The target was the Type I restriction modification DNA specificity domain-containing protein from the Terrabacteria group.

Target sequence: MCYGKTKQCKNSTSKIYRIRGDIVKKYKKLTEVAEIITGKLDSNAANDKGIYPYFTCGAEPLRIDEFAYDMDAILLAGNNAQGKFHCQRYKGKFNAYQRTYIITAKIGYDIDYIFYNLKINLSNFKRLSQGSQTKFLTMNILNSFLIEDLPFNKQIEKTKILCALDKKIMLNKQINDNLVY

Starting minibinder: GKAKIKKLKKEIKELKKKFDAAAAELKAVPGEPGQRQNTPEGKKKKAKAIKFHLKKEAVEEKLEEEEAKAQ

Co-folded model of the target and the binder:
């Protein structure tokens, strides 16, 4: 987590620059690099005999009879009682609950780059959603999320680093869980 | 020199225009964002937009190299 001073361009665009030592990094809002929609179904649409995943706000998808989407997407829970906004990758046919965000990359952005940026920052979403006002991941919170704006080939390079970091975090958690008691 | 930098900037501007046009064609394909890209028509228009985007990024890299030489 590396937030330094942030300077925002003074115009109608939402380009944001962060100066850290002698390096100027460019940032974009999540909505500038991705399309965000929600599912449309309520909680009673699931069918455990269905052949398609049904993404809700739980940790694991349920099943459903009919798909509505056939996408390369990130599924992000929009609410959670504990503030654990589950964030999953899926490419294929699926359906989604009305409070599940469906996030797809705009041209020029890698979906896995966006995914790992979101996943690594999930604890920040929990802090931002705690207070007395919300256990929901609102569009205002999502619109505040910044992603470093890199050329596509640099996104691919950085994704490999972020993926390796995520795997190390999961391995350390598993080791700690085995040692706890 | 300066003439090469000017040519590269002009090329970037033209590639951005081609990208914007290709992206608009994709947006006109019926369907939800993200979904329209998976149809045969959407895949074709997406590939066109990606082509111009990547060409623009390659020219931008050349421009950065030329501007560094001029300093």

Every structure and every verdict on binding here was a computed prediction, with nothing measured.

The first round combined L26N, E32R and L54W. In the starting binder, L26 in helix 1 rested on target I107, the loop residue E32 lay against target I37 and formed a salt bridge with target K40, and L54 in helix 3 met target F152. The predicted effect was strongly negative, so the starting design remained the parent. The variant could not be placed reliably on the target. An arginine facing a lysine may have been repelled, but the three mutations could not be judged separately.

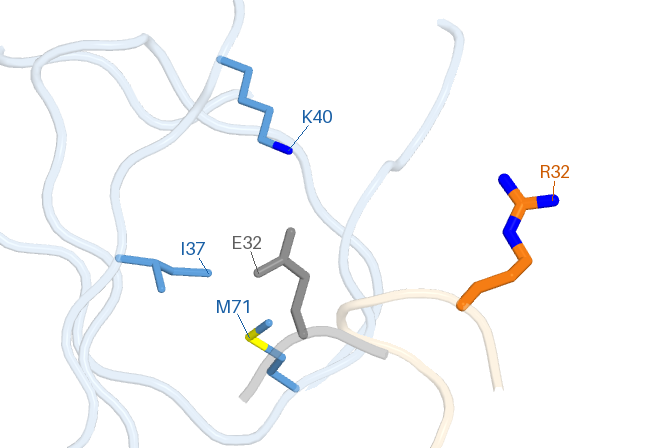
E32R overlaid on the parent's pose, with the old side chain gray, the new one orange, and target I37, K40 and M71 blue. Here and below, any dashes link polar atoms that lie close in one sampled model; the discussion ignores those that don't recur across predictions.

Round 2 paired L26I with E57T. Binder L26 touched target I107, while E57 in helix 3 lay against target P151 and F152 and hydrogen-bonded to the F152 backbone. Again the predicted effect was very negative, and no dependable pose emerged. Threonine may have been too short to reach that backbone, and both new residues branch at the beta carbon, which tends to suit helices poorly.

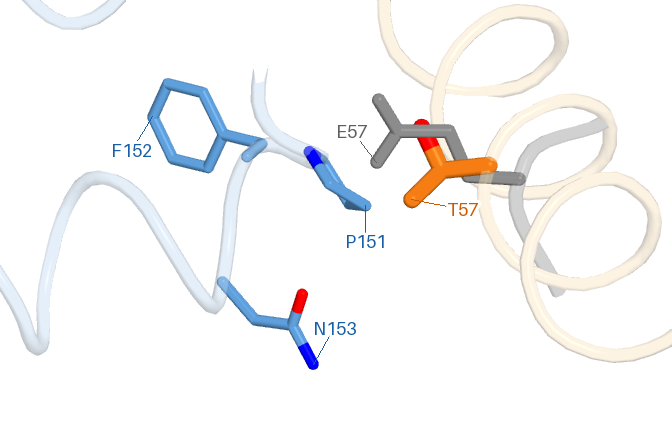
E57T beside target P151, F152 and N153.

Round 3 made the single mutation Q35N in helix 2, where the glutamine hydrogen-bonded to the backbone of target A68 and D70 and leaned on target Y69 and M71. The predicted effect was positive, and this variant became the parent. Asparagine kept all those contacts, and nearby binder N38 gained a hydrogen bond to target D70. The same amide on a shorter stalk probably let the helix settle more snugly against the target strand.

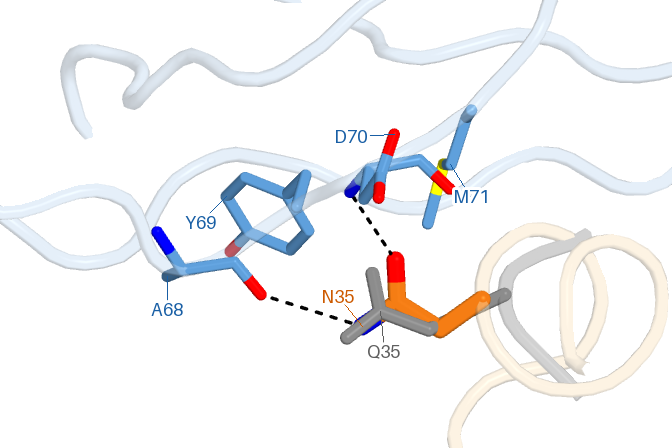
Q35N with target A68, Y69, D70 and M71.

In round 4, N38K replaced that neighboring helix 2 asparagine, which bonded to both the backbone and the side chain of target D70. This had a negative predicted effect. Lysine lay against D70 and formed a salt bridge, but lost the hydrogen bonds. Other contacts shifted too: binder R36 gained a salt bridge with target E35, while binder N35 and L54 left target M71 and F152, respectively. Charge pairing apparently could not replace the positioning that directional hydrogen bonds had supplied.

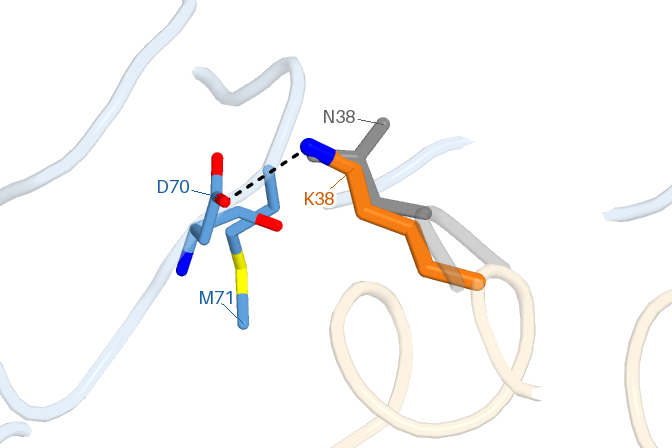
N38K next to target D70 and M71.

Round 5 changed helix 3 with A49L and H53N. The alanine sat against target I107 and the histidine against target G108. The pair's predicted effect was sharply negative, and the model found no convincing way to seat the binder. Leucine may have crowded a close approach, or asparagine may have covered the glycine less well than a flat ring did.

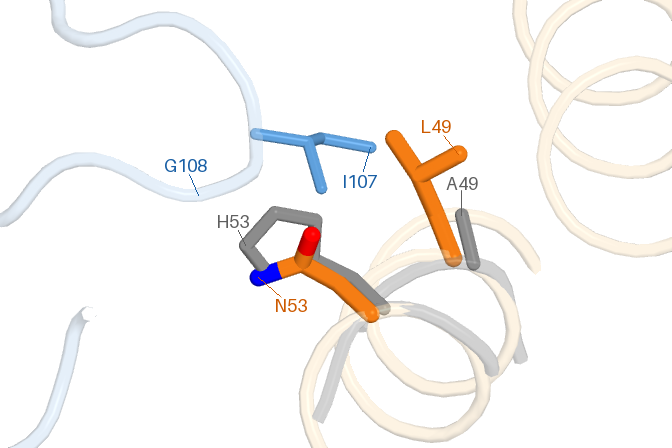
H53N and A49L overlaid on the parent's pose, with target I107 and G108.

K10A, in round 6, removed a helix 1 lysine that had no lasting contact with the target. The predicted effect was neutral, and the parent was kept. Alanine made no steady contact either, as expected for a position away from the interface.

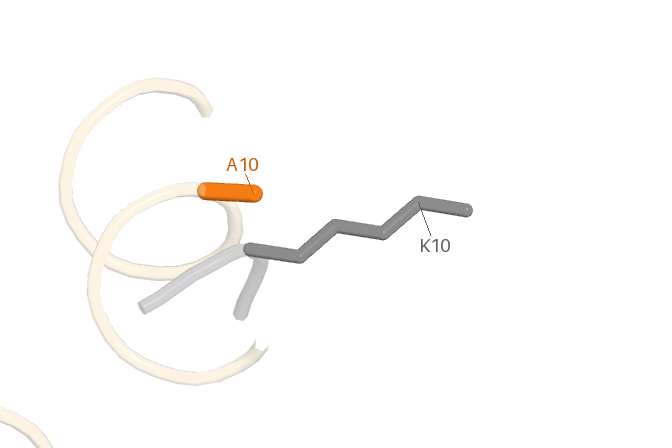
K10A, with no target residue near enough to draw.

Round 7 tested E32S in the loop, where the parent's glutamate formed a salt bridge with target K40. A large negative effect was predicted. Serine only grazed target M71, and binder N38 lost its hydrogen bond to the side chain of target D70. The likely trouble was that the loop gave up an anchor and received almost nothing in exchange.

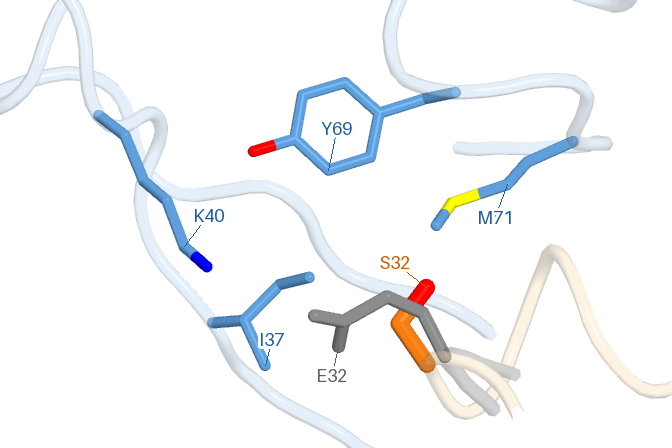
E32S among target I37, K40, Y69 and M71.

Round 8 brought together E32W, N35M and N38K. The old residues supplied the salt bridge to target K40 and the hydrogen bonds to target A68 and D70. The predicted effect was heavily negative, with no trustworthy pose to inspect. Losing both helix 2 amides plausibly released the binder from the target strand, though the bulky tryptophan may also have contributed.

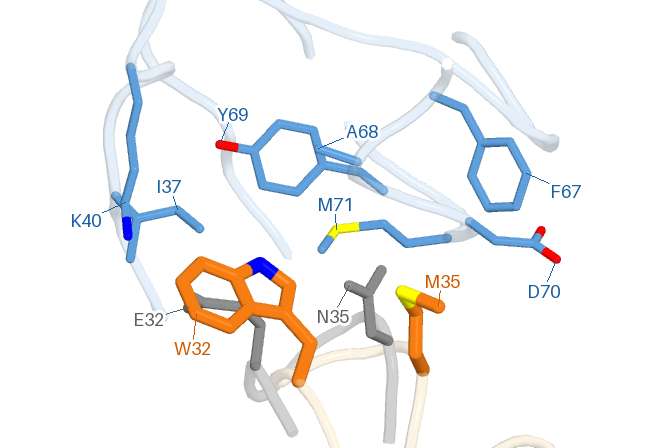
N35M and E32W with target I37, K40 and the stretch from F67 to M71.

F19Y and L54K made up round 9. Binder F19, in helix 1, contacted target I107, and L54, in helix 3, contacted target F152. Together they had a negative predicted effect. Tyrosine still reached I107, whereas lysine found no steady partner. The lost hydrophobic contact or the new charge could have been responsible, but so could a polar hydroxyl placed near the target's isoleucine.

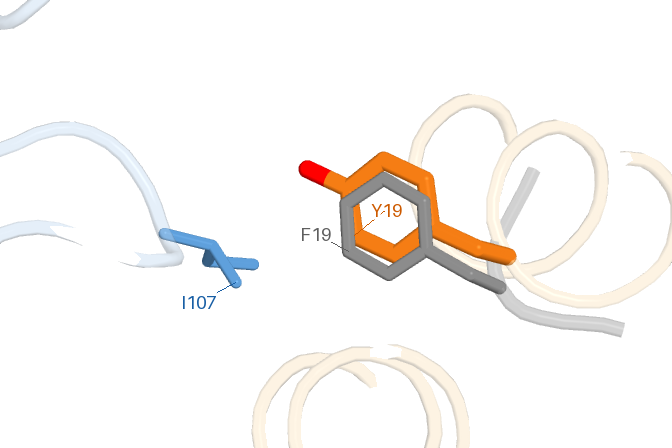
F19Y beside target I107.

Round 10 introduced E32L, Q37D and L54A. In the parent, loop residue E32 paired with target K40, Q37 in helix 2 just brushed target A105, and L54 rested on target F152. The predicted effect was positive, and all three mutations passed into the new parent. Binder L32 now lay against target Y69 and M71, while D37 and A54 made no steady contact. Hydrophobic packing by the leucine seemed the likeliest benefit, since exposed salt bridges often contribute little, but no variant isolated it.

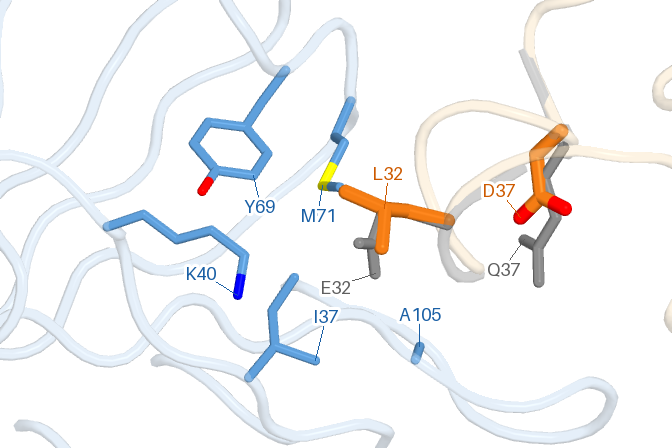
E32L and Q37D with target I37, K40, Y69, M71 and A105.

In round 11, L32M altered the loop leucine lying on target Y69 and M71, and E57Q altered the helix 3 glutamate that touched target P151 and bonded to the backbone of target F152. The effect was predicted to be negative. Both new residues kept those contacts, although binder P33 slipped off target E35. The contacts explained little here; methionine's flexibility and the loss of glutamate's charge were both possible costs.

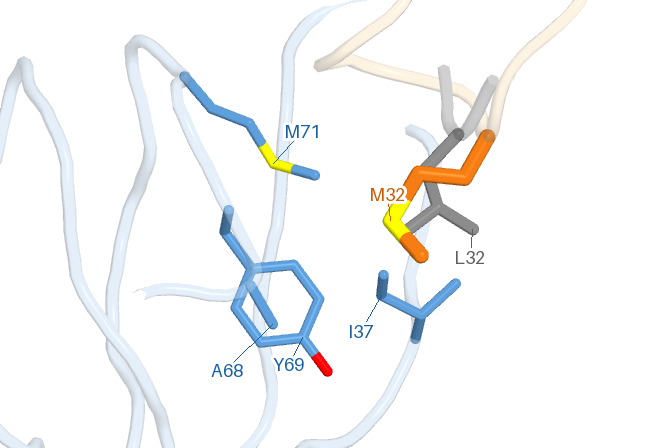
L32M near target I37, A68, Y69 and M71.

Round 12 tried I50M in helix 3, where the isoleucine by now only skimmed target I107. The predicted effect was negligible, and the mutation was not kept. Methionine touched I107 just as lightly. Binder L26 gained contact with that target residue as binder K46 lost it, perhaps an even trade.

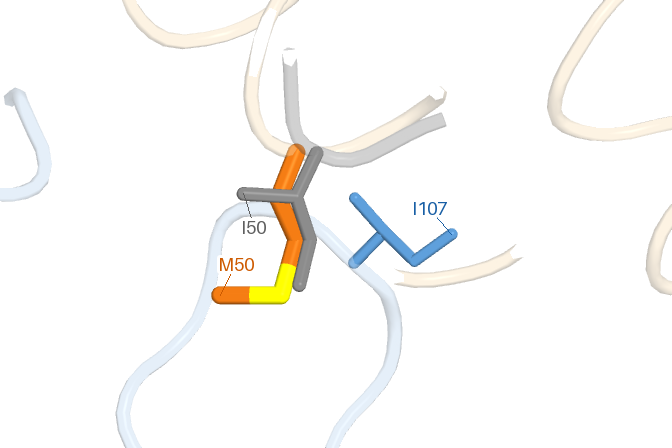
I50M beside target I107.

Round 13 combined I50M with K10A in helix 1 and K55Q in helix 3. Neither lysine engaged the target consistently, and the isoleucine had only its glancing contact with target I107. Once more the predicted effect was neutral, leaving the parent in place. Binder M50 stayed at the edge of I107, and A10 and Q55 found no partners, so the interface had little reason to change.

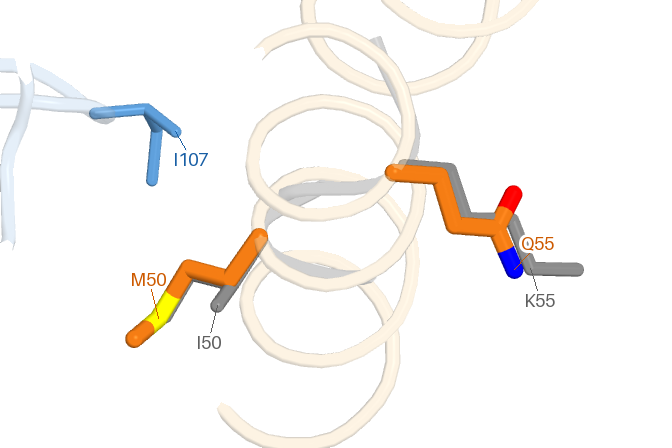
I50M and K55Q, shown with target I107.

L32F, in round 14, put an aromatic ring in place of the loop leucine that met target Y69 and M71. Its predicted effect was strongly negative. Phenylalanine kept Y69 but left M71, lying instead against target I37 and K40. The larger, rigid side chain probably could not sit where leucine had, suggesting that shape mattered here as well as hydrophobicity.

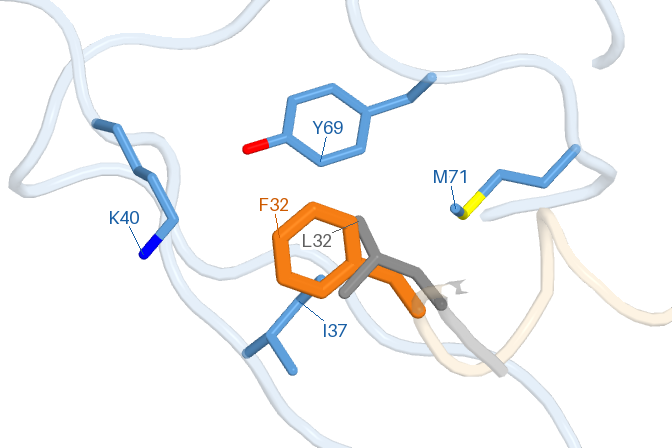
L32F among target I37, K40, Y69 and M71.

Round 15 made G34T in helix 2, where the glycine lightly touched target D70, M71 and T104. The prediction showed a large negative effect, and the binder had no reliable placement. Because glycine has no side chain, it allows a very close approach. A branched threonine probably obstructed that approach right beside the hydrogen bonds of binder N35, or strained the local backbone.

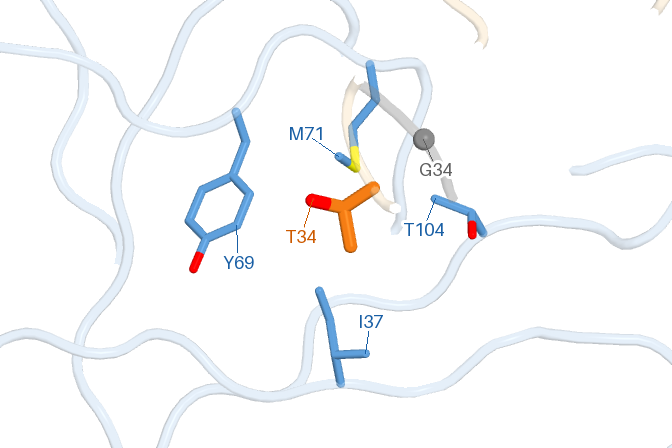
G34T with target I37, Y69, M71 and T104.

Round 16 joined I50M to A54L, one turn apart on helix 3. The isoleucine scarcely reached target I107, and the alanine had no steady contact. The predicted effect was positive, and the variant became the parent. The restored L54 met target F152, M50 nestled against target I107, G108 and F152, and binder L26 regained I107. Since I50M alone had been neutral on the same parent, the leucine made the difference, perhaps by helping to seat the methionine in a shared hydrophobic patch. Whether A54L would have sufficed alone was not tested.

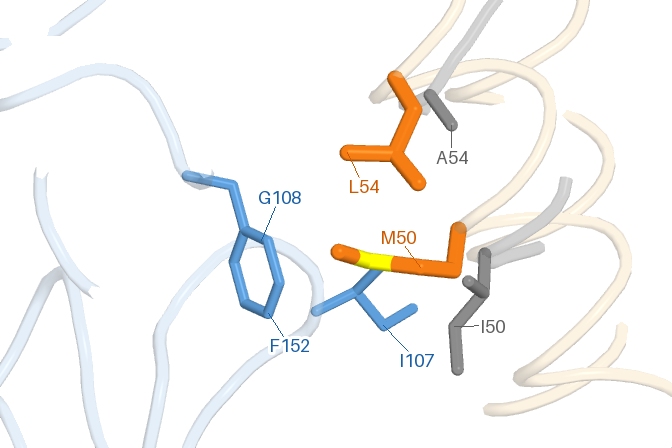
I50M and A54L with target I107, G108 and F152.

In round 17, K16Y replaced a helix 1 lysine that lacked any stable target contact. The predicted effect was essentially nil, and the parent stood. Tyrosine also failed to engage the target, so its ring presumably had nothing to add.

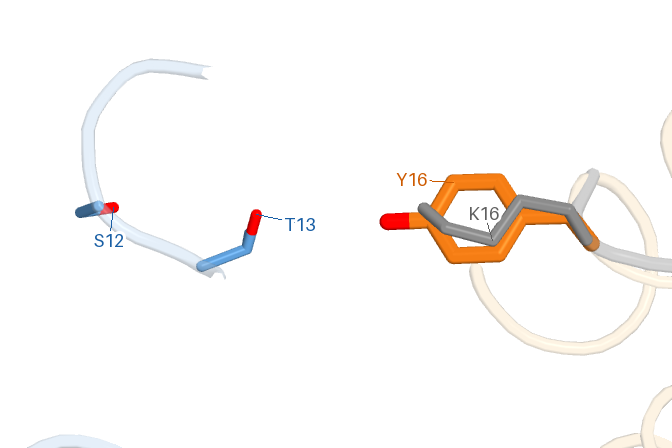
K16Y with target S12 and T13.

The best design overall came from round 16 and differed from the start by E32L, Q35N, Q37D and I50M. Their combined predicted effect was strongly positive, and the interface was modelled with confidence.

Final sequence: GKAKIKKLKKEIKELKKKFDAAAAELKAVPGLPGNRDNTPEGKKKKAKAMKFHLKKEAVEEKLEEEEAKAQ

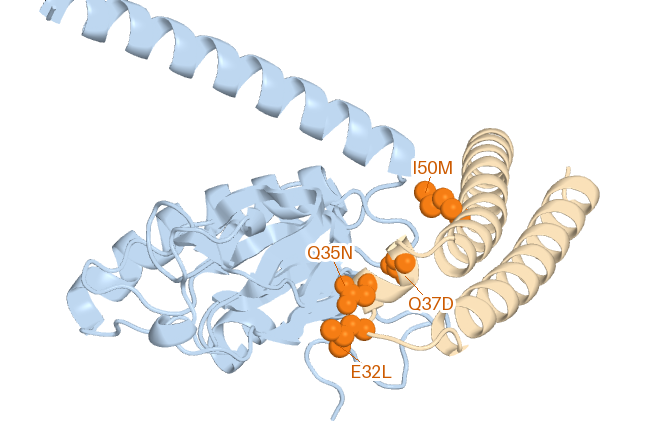
The whole final complex, with the target pale blue, the binder pale orange, and side chains that differ from the start as orange spheres.

Taken together, the predictions favored a binder that held two regions of this target. At the target strand from A68 to M71, they favored short amides: binder N35 bonding to the backbone of A68 and D70, and binder N38 bonding to the backbone and side chain of D70. Beside these, they preferred glycine at binder position 34 and a medium-sized aliphatic residue, leucine, at position 32 against target Y69 and M71.

Around target I107, G108 and F152, the predictions favored a largely hydrophobic surface built from binder F19, L26, a small A49, H53, and M50 together with L54, with binder E57 bonding to the F152 backbone. The evidence for keeping binder positions 19, 26, 49, 53 and 57 was less direct, because they were only ever mutated in combinations.

The clearest things to avoid in the binder were serine or phenylalanine at 32, threonine at 34, and lysine at 38, even though that lysine offered a salt bridge. Mutations at binder positions 10, 16 and 55, which had no steady hold on the target, left predicted binding about the same.